The target is a HEAT repeat domain-containing protein from Actinomycetes, and the sequence used here may be just one domain of it. The site is a mostly helical surface where nonpolar patches lie among charged and polar side chains.

Target sequence: MPVKAAAIVGCMTARELVDRFGRANAEERFQALRLLVPGKTESPVLGPFLLATANDVAEDDLVRVEAIRAIPLLDFTDPDLAVTCREALFRLVGEDEDWDVRNAAGCAVFDLPGAQDSIEPMRAMMAAEPEELVRENVSAAISLFLRRS

The binder is a 125-residue nanobody that starts as: QVQLQESGGGLVQAGGSLRLSCAASGRDFEDYDIGWYRQAPGKEREFVATIYYNLMTYYADSVKGRFTISRDNAKNTVYLQMNSLKPEDTAVYYCAAQRTYYGGGELLREPYEYWGQGTQVTVSS

Predicted structure:
Amino acid sequence: MPVKAAAIVGCMTARELVDRFGRANAEERFQALRLLVPGKTESPVLGPFLLATANDVAEDDLVRVEAIRAIPLLDFTDPDLAVTCREALFRLVGEDEDWDVRNAAGCAVFDLPGAQDSIEPMRAMMAAEPEELVRENVSAAISLFLRRS
Amino acid sequence: QVQLQESGGGLVQAGGSLRLSCAASGRDFEDYDIGWYRQAPGKEREFVATIYYNLMTYYADSVKGRFTISRDNAKNTVYLQMNSLKPEDTAVYYCAAQRTYYGGGELLREPYEYWGQGTQVTVSS
């Protein structure tokens, strides 16, 4: 792992990360998000940023997937953020052309608050999902959630 | 600490298949994200595929559709099924582990990465 990517994440605030993100190349952006663990006070800045990154179809697939990985780590004390994230992930599952992004979004939903309510809607969406690996992984994510609940 | 050992490499003709294994020793394997990287002679190490603790997966464009990553937490092992192999896939393959965030927990993501010793894959034309 490049030392530059670790230095970017390890020493900066959320606002500084977002500002530097626009100047970074794809590998640097991927590594920055890969290490990101949002804190409680970081979610007002990082929530909109992660959602925008996940939804950016022009963005590198690796970067989008890592943004999706980080979304469930946000602080969901604000229930409106939880609703917004859930809706965004469901939209990606239903609409994104990249099966890696659909897979990541479908699995990430079950790490959000209120995941119980997502089970039946996600099962319905998986009936239309063309990629077998996505169907299998999302089914396994539902099973993992149910065993932990 | 996690220790990783790759196996399953070898010589195969183009179009063939191999299954690599990454066996982990240490505690809390199920809390790690596990990835495969490869390095061909004279080239930089490149990302191949990752499987996260929650079964999210990601593949480099060059292997997407041909390689499948999976994990068996009961055996502390991650697999890389490599199909439709090409000479360009020739490299030493390494697995790497990074501790991830627990859903609902407060553990911080560890900056450390643990690497295996590598296994050679050679694809002949």

All structures here are modelled, and every effect described comes from a computed assessment of the interface, not from an experiment.

At the start, the binder's CDR2 loop makes most of the contacts. Its Tyr52 hydrogen-bonds to target Arg34 and Glu66, its Tyr53 and Asn54 to target Asp111, and its Thr57 to target Asn103. Each variant makes one replacement in the template, meaning the best design so far, and is compared with it.

What does I34V, in the binder's CDR1, do to the starting design? Predicted affinity is about the same, so the template stays. Neither isoleucine nor the smaller valine makes a steady contact with the target. Elsewhere, binder Leu108 picks up target Ile8 while binder Phe47 leaves target Leu62, with no evident net effect.

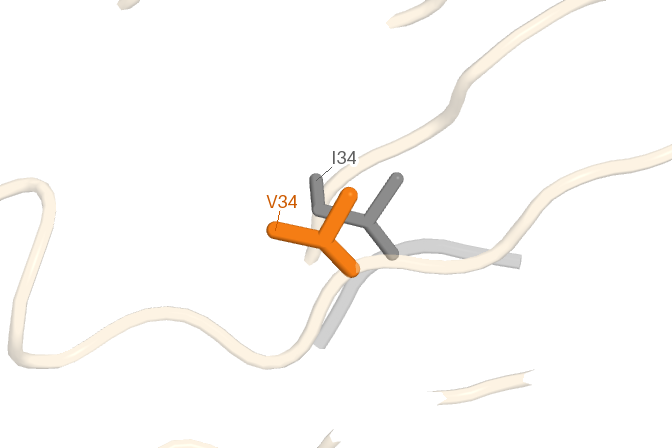
I34V, with the old side chain in gray and the new in orange; target residues, blue in these close-ups, are too distant to appear here. Each close-up shows one of several predicted models, with close polar atoms joined by dashes; the discussion ignores those that don't recur across predictions.

How does T57R, in CDR2, fare? The variant ranks lower and is set aside. Binder Thr57 hydrogen-bonds to target Asn103, whereas the arginine cannot be placed with confidence. A long, charged side chain may fit poorly where a short polar one sat, but so uncertain a structure supports no firm explanation.

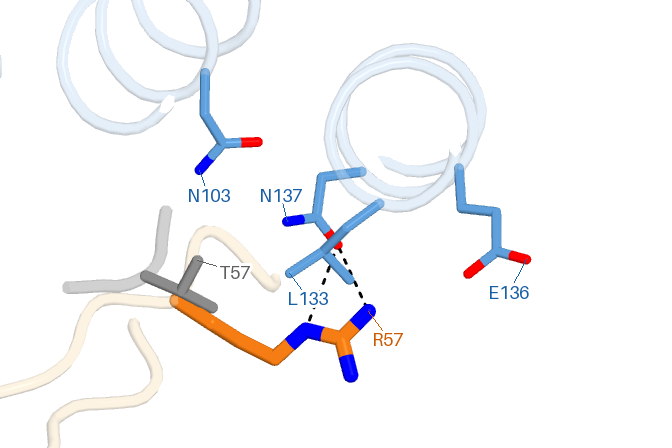
T57R beside target Asn103, Leu133, Glu136 and Asn137.

What about T57Q at the same position? The ranking is essentially unchanged, and threonine stays. Glutamine gives up the hydrogen bond and only grazes target Asn103, Leu133 and Asn137. In this pose, then, that bond seems dispensable, at least when another neutral, polar residue takes the place.

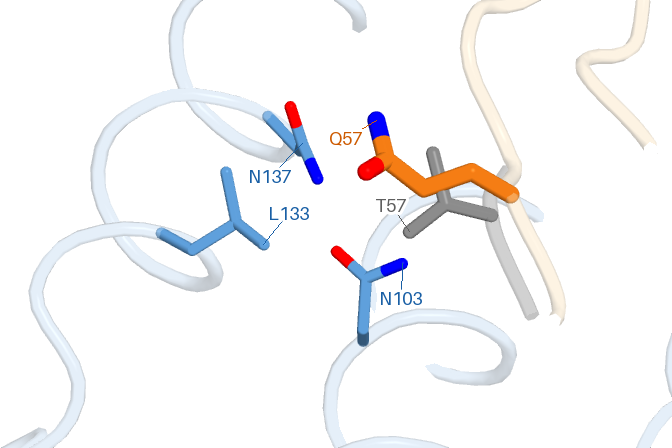
T57Q with target Asn103, Leu133 and Asn137.

What follows from Y58L, one step along CDR2? Predicted affinity rises sharply, and this variant becomes the template. The tyrosine lay against target Asp61, Leu62, Val65 and Asp100 and hydrogen-bonded to the backbone of Leu62. Leucine keeps target Leu62 and Val65 and also meets Phe30 and Glu66.

Elsewhere, binder Tyr37 gains a hydrogen bond to target Arg34, and binder Tyr102 settles against target Leu73. A smaller, wholly nonpolar side chain probably suits the patch better and lets the surrounding surfaces meet, outweighing the lost bond.

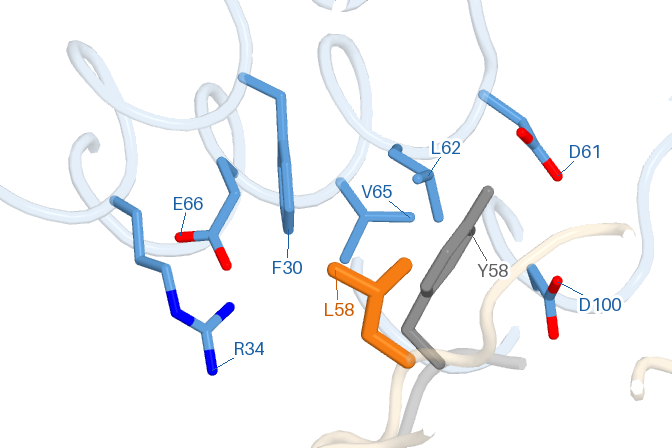
Y58L among target Phe30, Asp61, Leu62, Val65, Glu66 and Asp100.

With Leu58 in place, what does I34V do? Again the ranking holds level, and the replacement is not kept. Binder position 34 still has no lasting contact with the target, whichever residue occupies it.

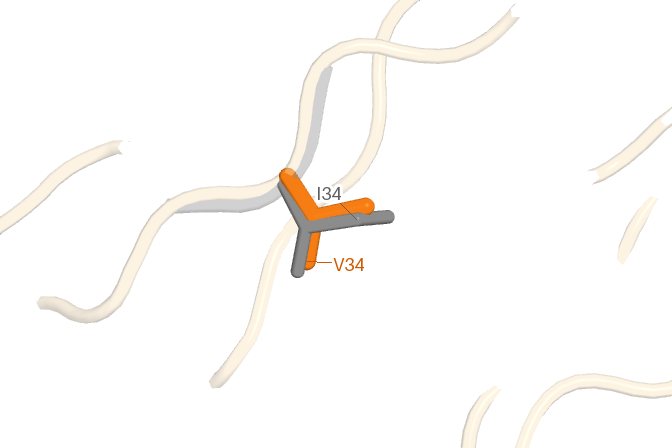
I34V, with no target residue near enough to draw.

How does D31E, also in CDR1, compare with the template? Predicted affinity hardly moves, so aspartate stays. The replacement lengthens the side chain and preserves its charge, but neither version engages the target steadily. Binder Leu107 gains a contact with target Met12, and binder Tyr102 loses its contact with target Leu73.

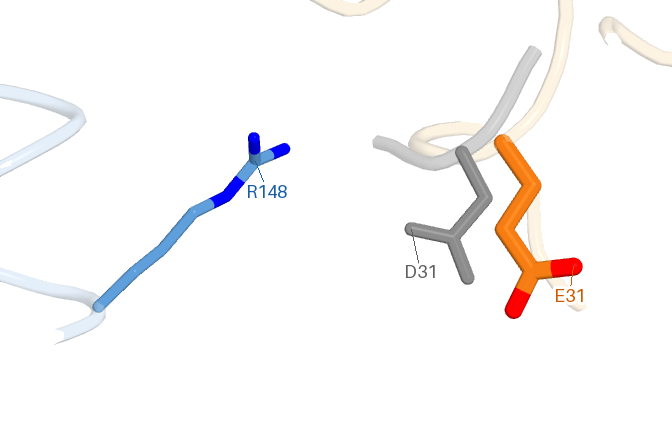
D31E, shown with target Arg148.

What is the effect of L108V, in CDR3? The variant ranks far higher and becomes the template, which now carries Y58L+L108V. The local contacts alone do not explain this: leucine rested on target Leu35 and Leu36, while valine merely brushes target Leu73.

The binder as a whole, however, shifts its pose. Its Asp33 forms a salt bridge with target Arg69, and its Thr57 trades the earlier bond to target Asn103 for backbone hydrogen bonds with Asn103 and Asn137. Binder Asn54 loses its bond to target Asp111, and binder Leu58 leaves target Phe30. The shorter side chain plausibly allows a better overall seating.

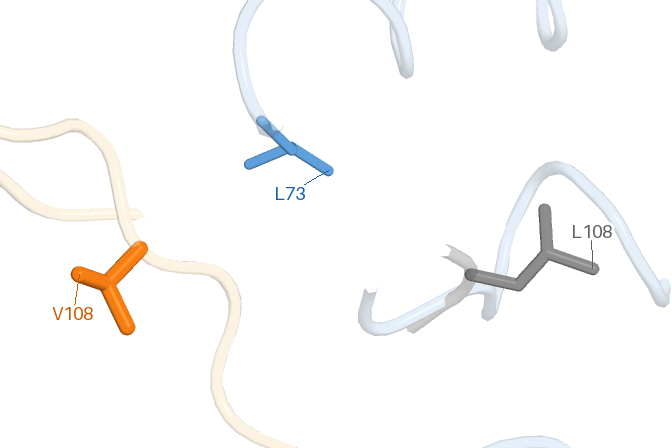
L108V near target Leu73, with the old binder laid onto the new pose.

In this pose, what happens when L58Y restores the original residue? Predicted affinity falls, and leucine is retained. Both side chains lie against target Leu62, Val65 and Asp100, and tyrosine adds a hydrogen bond to target Asp61. Binder Glu106 also gains a salt bridge with target Lys40. But binder Thr57 loses its bonds to target Asn137, and binder Leu55 leaves target Ala140, suggesting that the larger ring displaces its neighbours in CDR2.

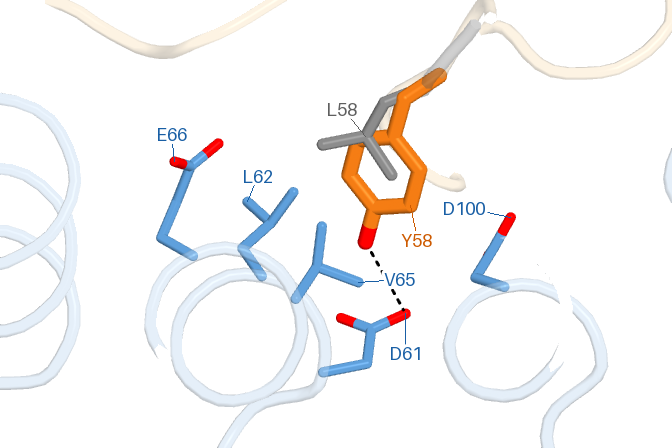
L58Y with target Asp61, Leu62, Val65, Glu66 and Asp100.

Where does L58V rank? It ranks lower than the template. Valine is nonpolar too, but being a carbon shorter it scarcely reaches target Leu62 and Val65. Binder Thr57 again loses its bonds to target Asn137, although binder Met56 gains a contact with target Asn103. The patch appears to need reach as well as hydrophobicity.

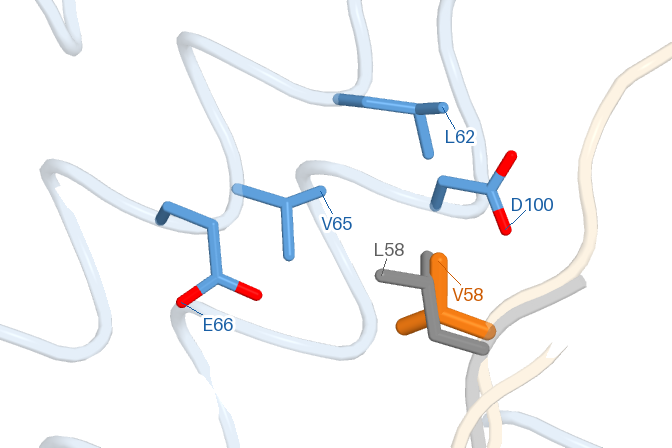
L58V facing target Leu62, Val65, Glu66 and Asp100.

What does Y102S do in CDR3? It is expected to hurt greatly. In the template, binder Tyr102 hydrogen-bonds to target Asp111 and Arg148 and lies against that arginine. Serine keeps a hydroxyl but lacks the ring, and makes only a glancing contact with target Val37.

The pose shifts: the salt bridge from binder Asp33 and the backbone bonds of binder Thr57 disappear, while starting contacts such as binder Asn54 with target Asp111 return. Tyr102 therefore seems to help hold the newer pose.

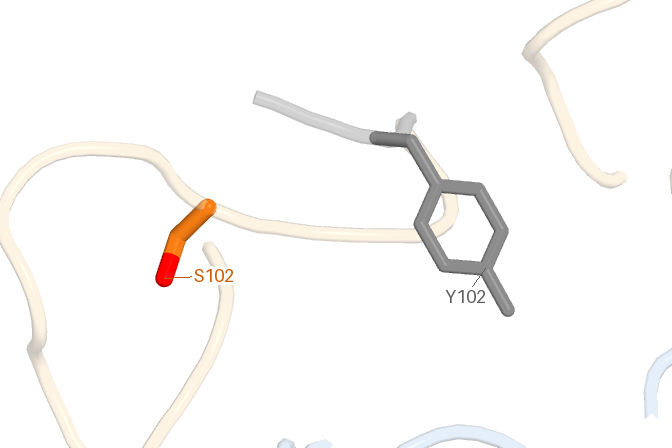
Y102S, with the old binder laid onto the new pose and no target residue close enough to draw.

How does T57R behave on the present template? Predicted affinity falls here too. Threonine now makes backbone hydrogen bonds with target Asn103 and Asn137, plus a further bond to Asn137, whereas arginine finds no steady partner. Binder Leu55 and Met56 also lose their contacts with target Ala140 and Cys107, respectively, so the long side chain may loosen this whole stretch of CDR2.

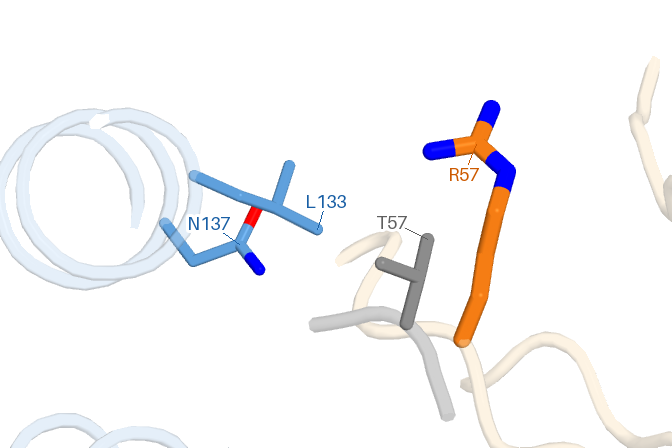
T57R next to target Leu133 and Asn137.

What comes of Y102W? The variant ranks about level with the template, which keeps its tyrosine. Tryptophan makes neither hydrogen bond, yet it still lies against target Asp111 and Arg148, and binder Glu106 gains a salt bridge with target Lys40. Aromatic rings pair well with arginine, and a broad ring may matter more here than the hydroxyl.

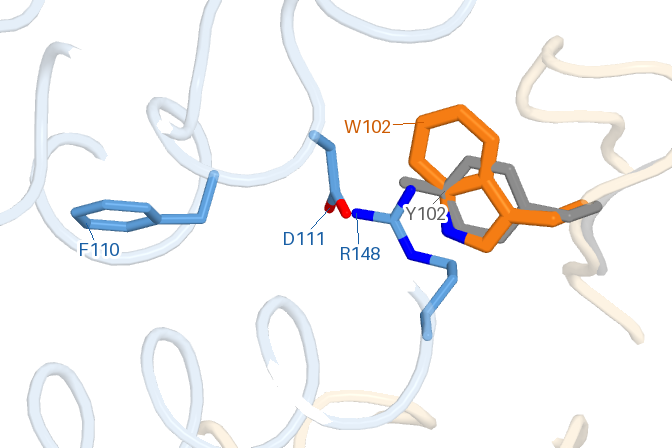
Y102W with target Phe110, Asp111 and Arg148.

How does Y112F, further along CDR3, turn out? It is expected to make little difference and is not carried forward. Tyrosine only skims target Ala5, and phenylalanine skims target Ala5, Ala6 and Ile8, so the hydroxyl has no apparent job at the interface. The bridge from binder Glu106 to target Lys40 appears again without lifting the rank.

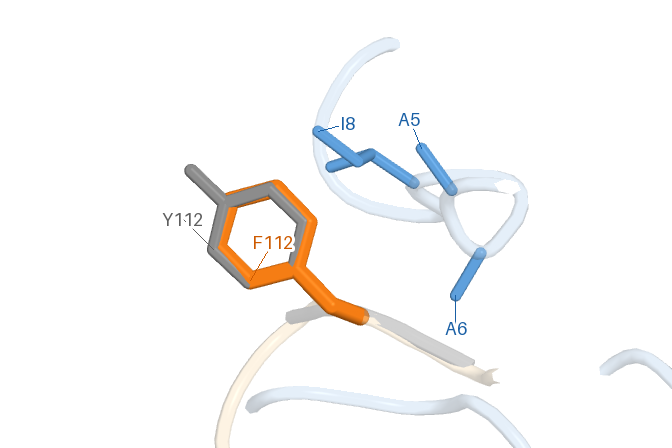
Y112F near target Ala5, Ala6 and Ile8.

What happens with L58N? Predicted affinity falls. Asparagine is close to leucine in size but polar, and of target Leu62, Val65 and Asp100 it keeps only Val65. Next door, binder Thr57 loses its bonds to both target Asn103 and Asn137. An amide is probably a poor match for this largely nonpolar patch, so size alone does not suffice.

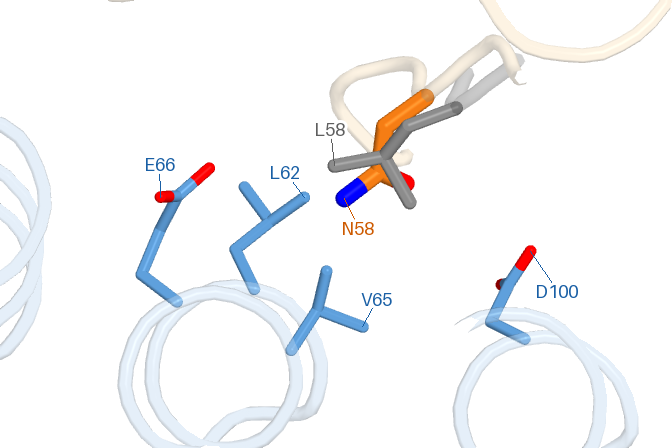
L58N beside target Leu62, Val65, Glu66 and Asp100.

How does Y102E compare? It ranks far lower. Glutamate could in principle pair with target Arg148, but it makes no stable contact, perhaps because target Asp111 repels it. The pose shifts, breaking the bridge from binder Asp33 to target Arg69 and parting binder Phe47 and Met56 from target Leu62 and Cys107. Together with the serine and tryptophan results, this points to a need for an aromatic ring.

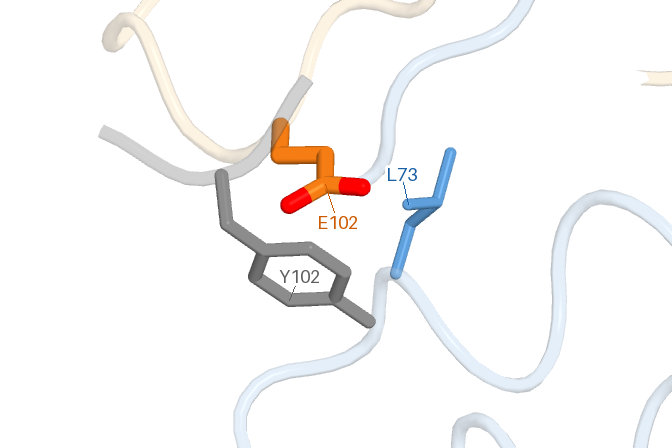
Y102E with target Leu73, the old binder laid onto the new pose.

What does Y52Q do in CDR2? This replacement is expected to hurt. Tyrosine hydrogen-bonds to target Glu66 while resting against target Arg69. Glutamine keeps the contact with Arg69 and hydrogen-bonds to it, but gives up Glu66. New contacts from binder Met56 to target Asn137 and from binder Tyr59 to target Leu133 do not compensate. The cost may lie in the missing ring, the missing bond or both.

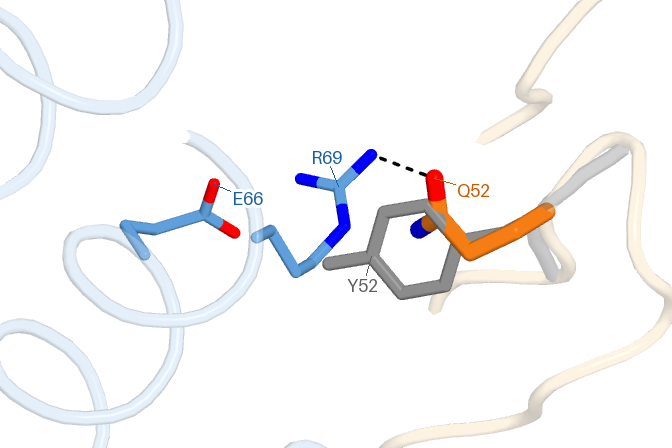
Y52Q with target Glu66 and Arg69.

What is the result of L58D? Predicted affinity falls steeply. Aspartate loses leucine's nonpolar contacts and puts a negative charge close to target Asp100, while binder Thr57 loses its bonds to target Asn137. Since the similarly shaped but neutral asparagine costs less, the charge is the likely source of the extra penalty.

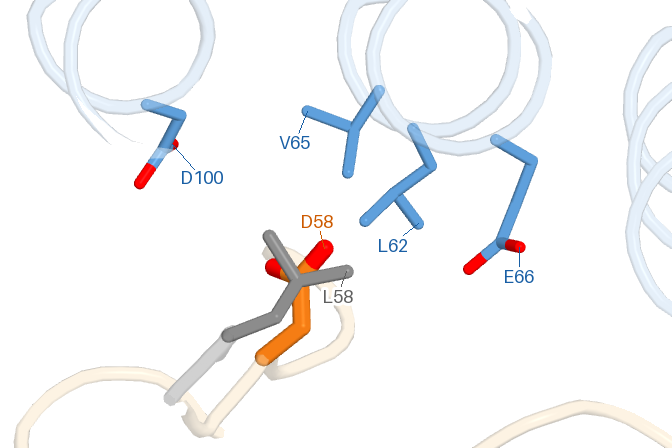
L58D among target Leu62, Val65, Glu66 and Asp100.

How does T57S fare? It ranks lower, and threonine stays. Serine retains the hydroxyl, yet the hydrogen bonds give way to faint contact with target Asn103, Leu133 and Asn137. Binder Leu55 and Met56 also come away from target Ala140 and Cys107. Threonine's branching methyl group may hold the loop in the shape those bonds require.

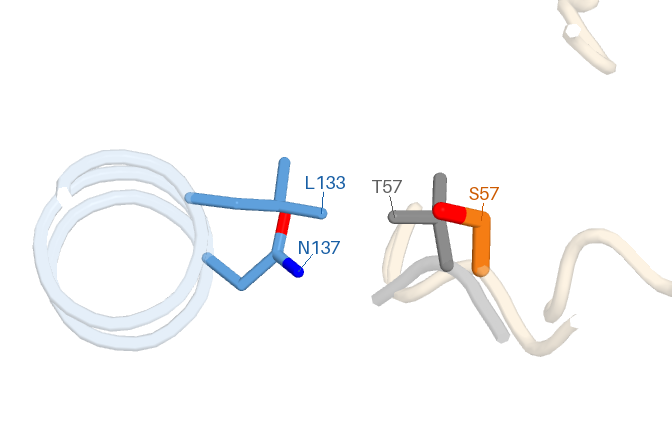
T57S beside target Leu133 and Asn137.

The best design overall is Y58L+L108V, which ranks far higher than the start and has a confidently predicted interface.

Its sequence is: QVQLQESGGGLVQAGGSLRLSCAASGRDFEDYDIGWYRQAPGKEREFVATIYYNLMTLYADSVKGRFTISRDNAKNTVYLQMNSLKPEDTAVYYCAAQRTYYGGGELVREPYEYWGQGTQVTVSS

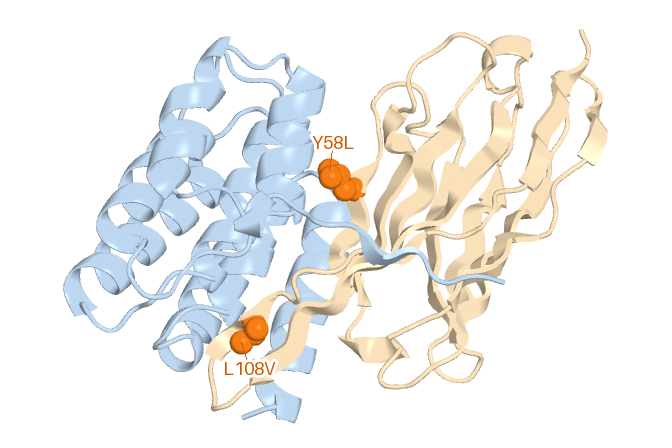
The whole final complex, with the target in pale blue, the binder in pale orange and the side chains changed by Y58L+L108V as orange spheres.

Against this target, the predictions favor a closely fitted CDR2. Binder position 58 does best with leucine, a medium-sized nonpolar side chain that reaches target Leu62 and Val65. In the final pose, binder position 57 prefers threonine, bonded to target Asn103 and Asn137, and position 52 prefers tyrosine to glutamine beside target Glu66 and Arg69. In CDR3, they favor an aromatic residue at 102, either tyrosine or tryptophan, against target Asp111 and Arg148, and valine over leucine at 108, apparently for the pose it allows.

Modelled salt bridges surround these positions, joining binder Asp33, Lys64 and Glu113 to target Arg69, Asp100 and Arg34, respectively, though no variant replaces those residues. The conservative replacements at binder positions 31, 34 and 112 offer little. The predictions argue against a shorter, bulkier or polar residue at 58, and against arginine or serine at 57. The largest expected losses come from placing an acid at binder position 58, next to target Asp100, and from removing the ring at binder position 102.